# Mutating a nanobody against a putative Se/S carrier protein

The target is a putative Se/S carrier protein-like domain-containing protein from Eubacteriales.

Target sequence: MTEEFCIAAFRSRQQVMAFERDLRQHGVRASVMITPRAVAMGCGLSVRIEREDLRRAVQVYRATNPGNLIGFYDVWQEPTGRTTVRPAGIE

Starting nanobody, numbered sequentially: QLQLVESGGGLVQAGGSLRLSCTASGSTLDYGWFRQGPGKEREFVAVIFWDDDSGYYVDSVKGRFTISRDNAKNTLYLQMNSLKSEDTAVYYCAADTVIGNSYYIYWGKGTRVTVSS

In silico complex, binder last:
């Protein structure tokens, strides 16, 4: 079963940690993970967000306005560990 | 498939030390330690990137934990000093690699650390 989730990628590790904390404080499940390499210019860490929570996570991002966001991405992780990413559509 | 096997967990008194190891079955790029405490979500602990061996840590473990790697042995270490009860968790290693044109992330099964008062 391929797992699907989202990540928020930042240029700063401190802002990754801050955004994870902000999401949790707003009741949105969040964790930190290694950034998939296809996400260029990142700091190596990203915030994992469940797909069903993406809209709420974007609302928290806009309300807190953290700097250095690269973007939100859709992620597919196969049982083999193979991992692919694509920019998420947010409006 | 890359396999990651953690070892070195156990029961230790507060203030004590443990050294965790994670052996990979092949080459890795980035390597990290994560943990899941009782009733909590998995959280980031430390990471070492392929091009920088200085490591990056969550604030709660800075100065107490040291991440390192031995690429000849495909092994990641976490030296944990001055252990506290809040460090009690199952510790997981994670690593990424590229095989062919495909990108992979792998997780170990975890090793349990219990810190008693």
């Amino acid at each position: 079963m391929t797992e699907e989730f989202c990540i928020a990628a930042f240029r700063s590790r401190q802002q990754v940690m801050a955004f994870e904390r902000d999401l949790r404080q707003h009741g949105v499940r969040a964790s930190v993970m290694i950034t998939p390499r296809a996400v260029a210019m990142g700091c190596g860490l990203s915030v994992r967000i469940e797909r069903e929570d993406l809209r709420r996570a974007v609302q928290v991002y806009r309300a807190t306005n953290p700097g250095n966001l690269i973007g939100f991405y859709d992620v597919w992780q196969e049982p083999t560990g193979r991992t692919t990413v694509r920019p998420a559509g947010i409006e | 498939q890359l396999q990651l096997v953690e070892s070195g967990g156990g029961l230790v008194q507060a203030g004590g030390s443990l050294r965790l190891s994670c052996t990979a079955s092949g080459s890795t790029l980035d390597y990290g330690w994560f943990r899941q405490g009782p009733g909590k979500e998995r959280e980031f602990v430390a990471v070492i990137f392929w091009d920088d061996d200085s490591g990056y840590y969550v604030d709660s473990v800075k100065g107490r934990f040291t991440i390192s790697r031995d690429n000849a042995k495909n092994t990641l270490y976490l030296q944990m000093n001055s252990l506290k009860s809040e460090d009690t968790a199952v510790y997981y290693c994670a690593a990424d690699t590229v095989i062919g044109n495909s990108y992979y992330i792998y997780w170990g099964k975890g090793t349990r650390v219990t810190v008693s008062s």

All structures and outcomes here are computed, and none has been confirmed by experiment.

## V47Y

Binder Val47, just before CDR2, rests against target Leu45. What happens with tyrosine there?

The candidate ranks far lower, with no reliable binding pose. The ring is probably too bulky for this spot.

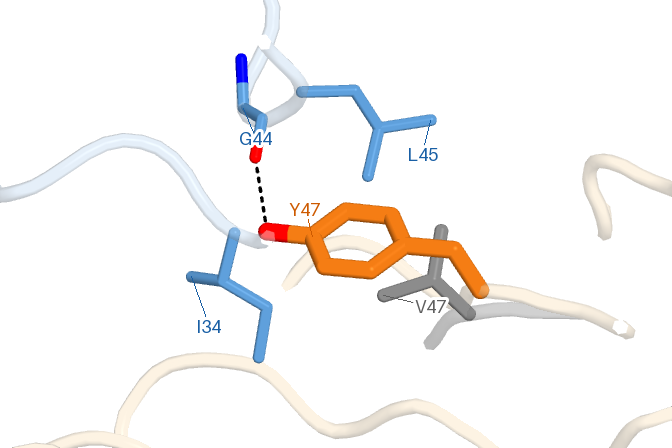
V47Y, with the old side chain gray, the new one orange, and target Ile34, Gly44 and Leu45 blue. The close-ups each come from a single predicted structure, whose polar contacts are dashed; only those that persist from model to model count as bonds in the text.

## L29E, Y56W, Y104D and I105H

Binder Leu29 meets target Arg37, and Tyr56 meets target Arg13 and Leu45. In CDR3, Tyr104 and Ile105 lie along target Gly81 to Thr83. How does replacing all four fare?

Predicted binding is far worse, and no dependable pose emerges. Lost packing may be responsible, but no mutation can be singled out.

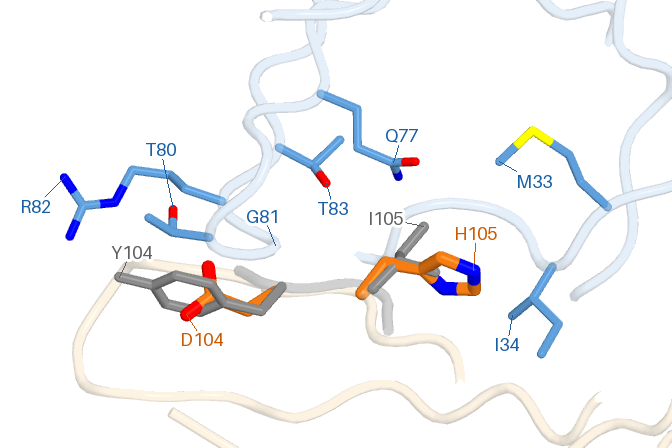
I105H and Y104D near target Met33, Ile34 and Thr80 to Thr83.

## D30T, Y56P, S102Y and Y103R

The binder's Asp30 forms a salt bridge with target Arg37, while its Tyr56 touches target Arg13 and Leu45. Its Ser102 hydrogen-bonds to target Arg82, and its Tyr103 contacts target Pro36, Arg37 and Thr83. What do these mutations do?

The calculation strongly disfavors them and cannot place the binder convincingly. Removing an acid and adding arginine near target Arg37 could both hurt, as could proline's backbone constraints.

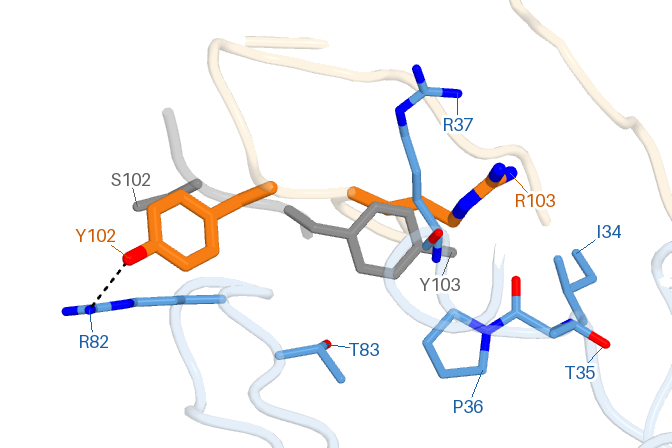
Y103R and S102Y near target Pro36, Arg37, Arg82 and Thr83.

## W50D

Trp50, in CDR2, leans on target Arg37. How does aspartate compare?

It ranks about the same and is not kept. Asp50 only grazes the arginine, suggesting that the ring's contact is dispensable.

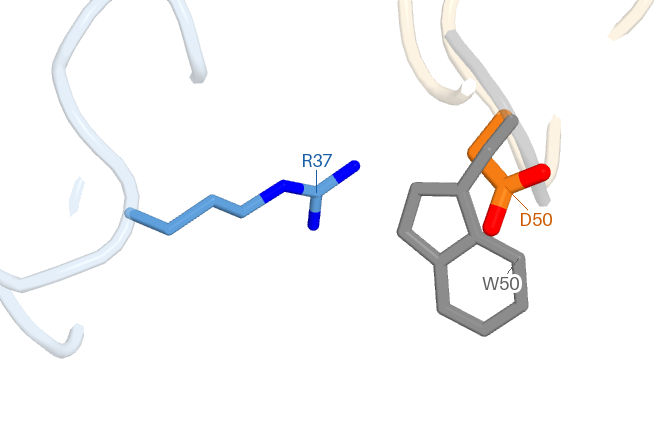
W50D beside target Arg37.

## G32L

Binder Gly32, at the end of CDR1, lightly brushes target Ile34. What does adding a leucine side chain do?

It is expected to reduce affinity sharply, leaving no trustworthy pose. There may be no room for it.

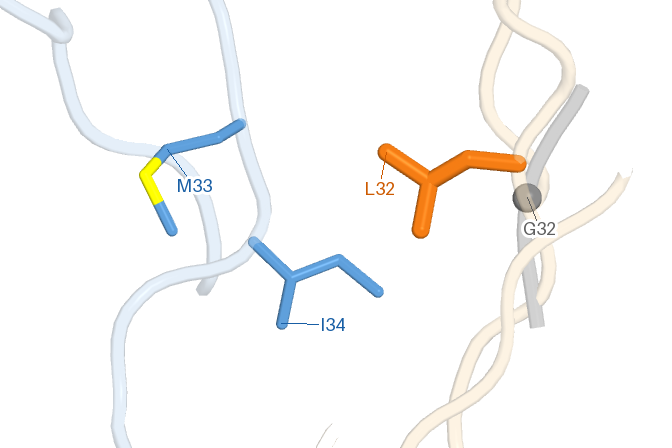
G32L near target Met33 and Ile34.

## Y106T

The starting design is still the running best. Its Tyr106, at the end of CDR3, hydrogen-bonds to the backbone of target Thr80. What follows from threonine?

The modelled interface improves, making this the running best. Thr106 hardly reaches the target, but binder Asp96 gains contact with target Ile34 and a salt bridge to target Arg37, while some packing elsewhere is lost. The smaller residue may let CDR3 settle differently.

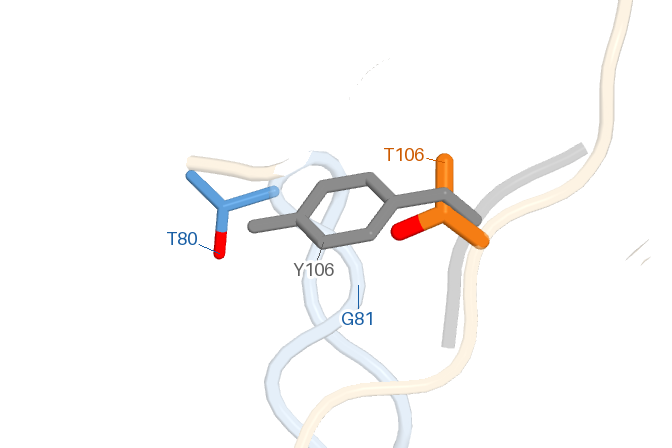
Y106T beside target Thr80 and Gly81.

## I105F

Binder Ile105 now touches target Pro36 and shares a backbone hydrogen bond with target Gly81. How does phenylalanine fare?

It is predicted to bind better and is carried forward. Phe105 keeps the backbone bond and, along with binder Val47, reaches target Ile34, although binder Asp96 loses its new contacts. The ring plausibly covers this hydrophobic patch more fully.

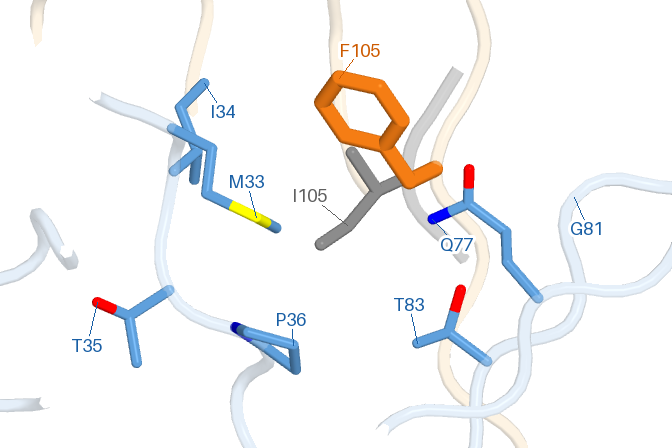
I105F near target Met33, Ile34, Pro36, Gly81 and Thr83.

## Y103D

Binder Tyr103 lies against target Pro36, Arg37 and Thr83, pairing its backbone with the last. What happens with aspartate?

The candidate ranks far lower and binds in a different modelled pose, where Asp103 merely skims target Arg13, Gly42 and Cys43. In this background, the ring seems to help hold CDR3 in place.

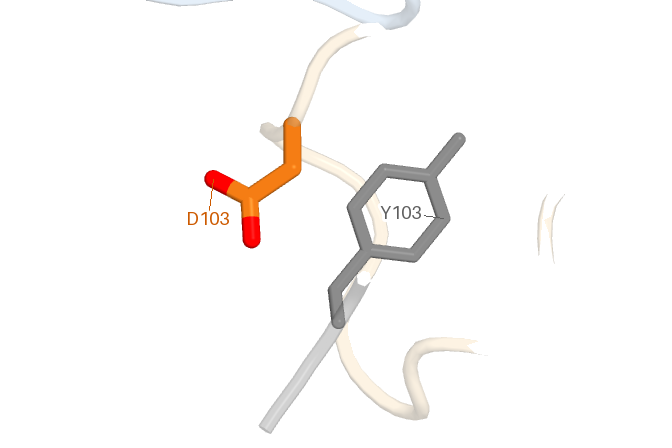
Y103D, with the old binder laid onto the new pose and no target residue near enough to draw.

## Y31M

Tyr31, in CDR1, has only marginal contact with target Ile34. What does methionine do?

Predicted affinity is essentially unchanged, and the running best stays. Met31 is just as peripheral, which probably explains the indifference.

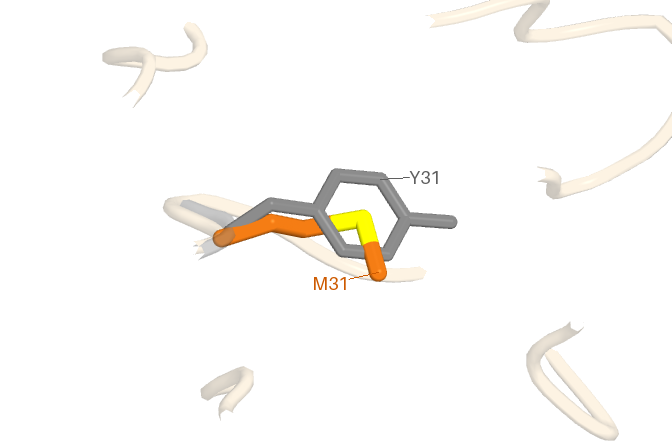
Y31M, with no target residue near enough to draw.

## V47F, F49V, W50Y and Y104D

Binder Val47 and Phe49 together cover target Arg13, Ile34, Gly44 and Leu45. Binder Trp50 now just brushes target Arg37, and Tyr104 rests on target Gly81 and Arg82. What if all four change?

The modelled interface deteriorates badly, and the pose shifts. Phe47 meets target Arg13, Met17 and Leu45, Val49 meets target Arg13 and Gln14, and Asp104 finds no lasting partner. Crowding at position 47 and the lost ring at 104 are possible causes.

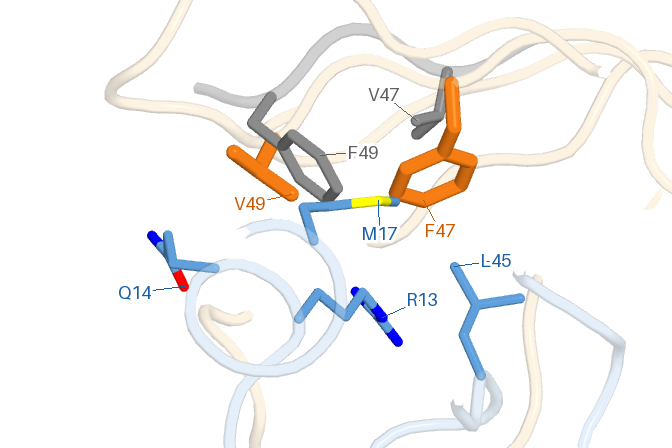
F49V and V47F near target Arg13, Gln14, Met17 and Leu45, with the old binder laid onto the new pose.

## S102E

Binder Ser102 touches and hydrogen-bonds to target Arg82. How does glutamate compare?

The ranking hardly moves, so serine stays. Glu102 forms a salt bridge with the arginine, but the cost of desolvating both charges may cancel the gain.

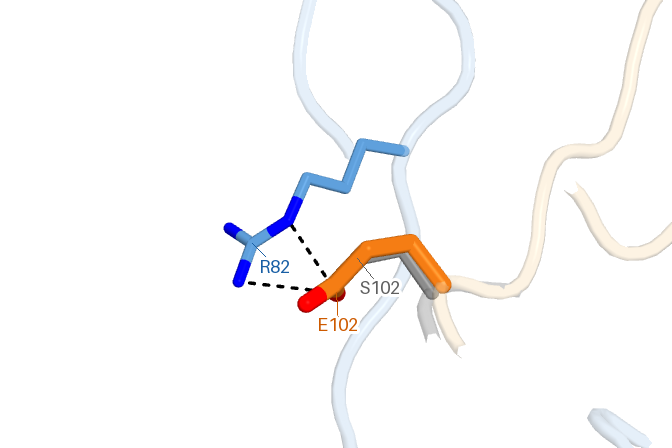
S102E beside target Arg82.

## L29F, S102F, Y103F and F105L

Binder Leu29 and Tyr103 both contact target Arg37, while binder Ser102 and Phe105 contact target Arg82 and Ile34, respectively. How do these nonpolar replacements fare?

The candidate is predicted to bind far worse. Those partners remain, but Phe102 lacks serine's hydrogen bond and Phe103 loses its packing against target Pro36 and Thr83. These losses may contribute, though the contacts do not clearly explain so large a drop.

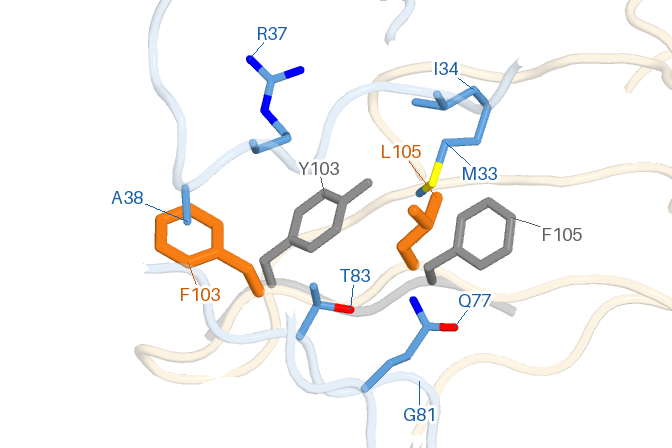
Y103F and F105L near target Ile34, Arg37, Ala38, Gln77, Gly81 and Thr83.

## F49Y, W50E, S102E and Y103E

Binder Phe49 sits against target Arg13, Gly44 and Leu45. Binder Trp50 and Tyr103 border target Arg37, and Ser102 engages target Arg82. What do a hydroxyl and three acids bring?

Together they are expected to reduce affinity. Glu50 and Glu102 form salt bridges, and Tyr49 and Glu103 add hydrogen bonds to the target backbone. However, the latter two lose packing against target Leu45 and Thr83, respectively, which may outweigh the polar gains.

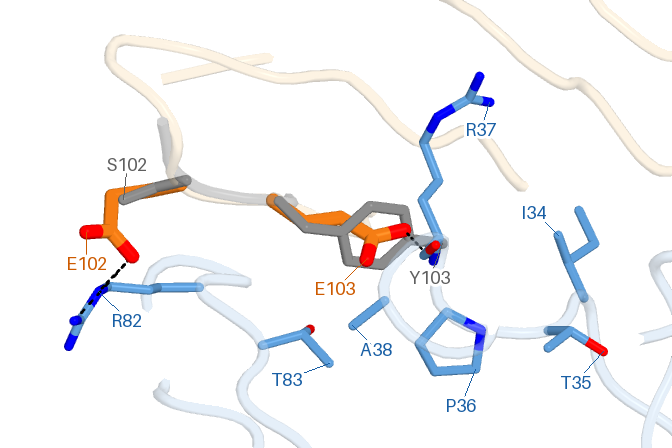
Y103E and S102E near target Pro36, Arg37, Arg82 and Thr83.

## Y31M, D96L, S102E and Y103D

Binder Tyr31 and Asp96 scarcely reach target Ile34. Binder Ser102 bonds to target Arg82, and Tyr103 covers target Pro36, Arg37 and Thr83. What does this combination do?

It is favored by the calculation and becomes the running best. Met31 stays peripheral, Leu96 nestles against target Ile34 and Arg37, and Glu102 pairs with target Arg82. Asp103 hydrogen-bonds to the backbone of target Arg37 and Ala38. Leucine may steady CDR3 so that aspartate, disfavored alone, can make these bonds, but D96L is not tested separately.

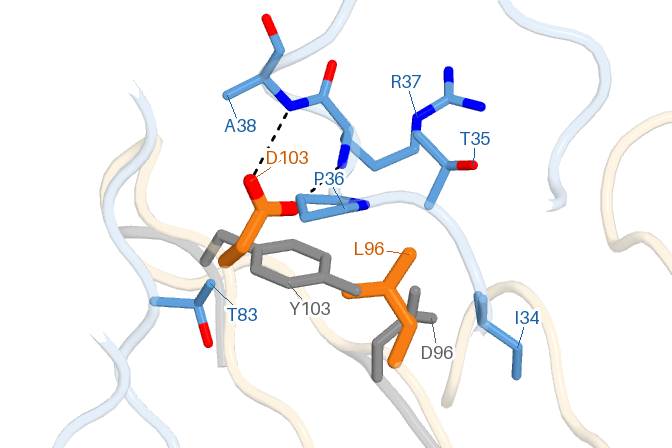
Y103D and D96L near target Ile34 to Ala38 and Thr83.

## D103Y

Binder Asp103 touches target Pro36 and Arg37 and bonds to that loop's backbone. What happens when tyrosine returns?

The reversion ranks far lower. Tyr103 keeps the backbone pairing with target Thr83 but loses the bonds to target Arg37 and Ala38, while binder Leu96 and Val98 come away from the arginine. Aspartate therefore matters in this background, probably because its short side chain fits against the loop's backbone amides.

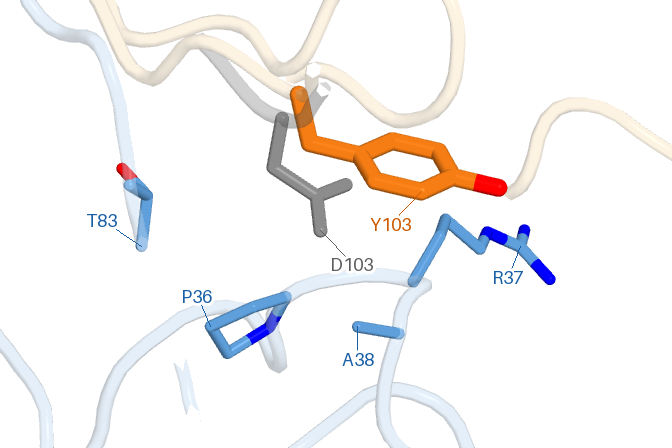
D103Y near target Pro36, Arg37, Ala38 and Thr83.

## V47Y, F49Q, V98A and D103T

Binder Val47 contacts target Ile34 and Leu45, and Phe49 contacts target Arg13 and Gly44. Binder Val98 and Asp103 both engage target Arg37. How do these replacements compare?

The modelled interface deteriorates greatly. Tyr47 touches more of the target and Gln49 hydrogen-bonds to target Arg13, but Ala98 nearly loses contact and Thr103 lacks aspartate's bonds to the loop. A looser hold around target Arg37 and bulk at binder position 47 may both contribute.

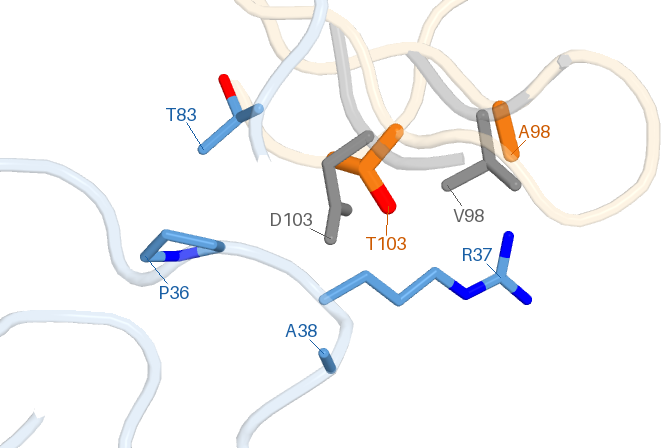
D103T and V98A near target Pro36, Arg37, Ala38 and Thr83.

## Y31M, D96L, S102E, Y103D, I105F and Y106T together

The overall best carries these six mutations. It ranks far higher than the start and has a confidently predicted interface.

Final nanobody: QLQLVESGGGLVQAGGSLRLSCTASGSTLDMGWFRQGPGKEREFVAVIFWDDDSGYYVDSVKGRFTISRDNAKNTLYLQMNSLKSEDTAVYYCAALTVIGNEDYFTWGKGTRVTVSS

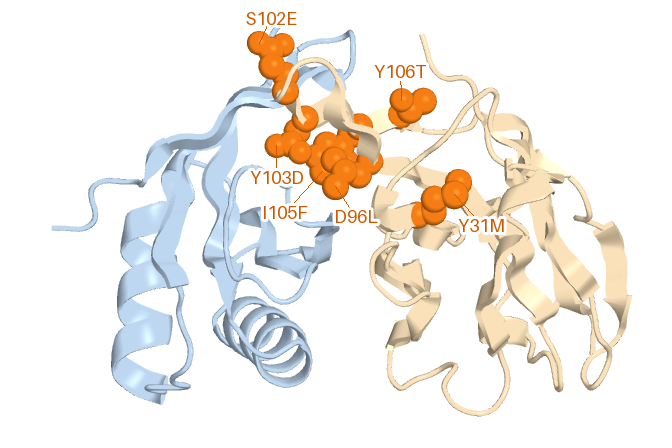
The final complex, with the target pale blue, the binder pale orange and the mutated side chains as orange spheres.

The predictions favor hydrophobic cover for target Met33, Ile34 and Pro36, supplied by binder Phe34, Leu96 and especially the ring of Phe105. Binder Phe44, Val47, Phe49 and Tyr56 cover the neighboring surface around target Arg13, Met17 and Leu45. Binder positions 103 and 105 pair their backbones with target Thr83 and Gly81, with Tyr104 resting between them, and threonine is preferred to tyrosine at 106.

At the target's Arg37 loop, the calculation favors binder Asp103 bonding to the backbone, but only when Met31, Leu96 and Glu102 accompany it. It disfavors leucine at binder position 32, aromatic bulk at 47 and, less conclusively, aspartate at 104. An extra salt bridge to a target arginine is not in itself enough to enhance predicted affinity.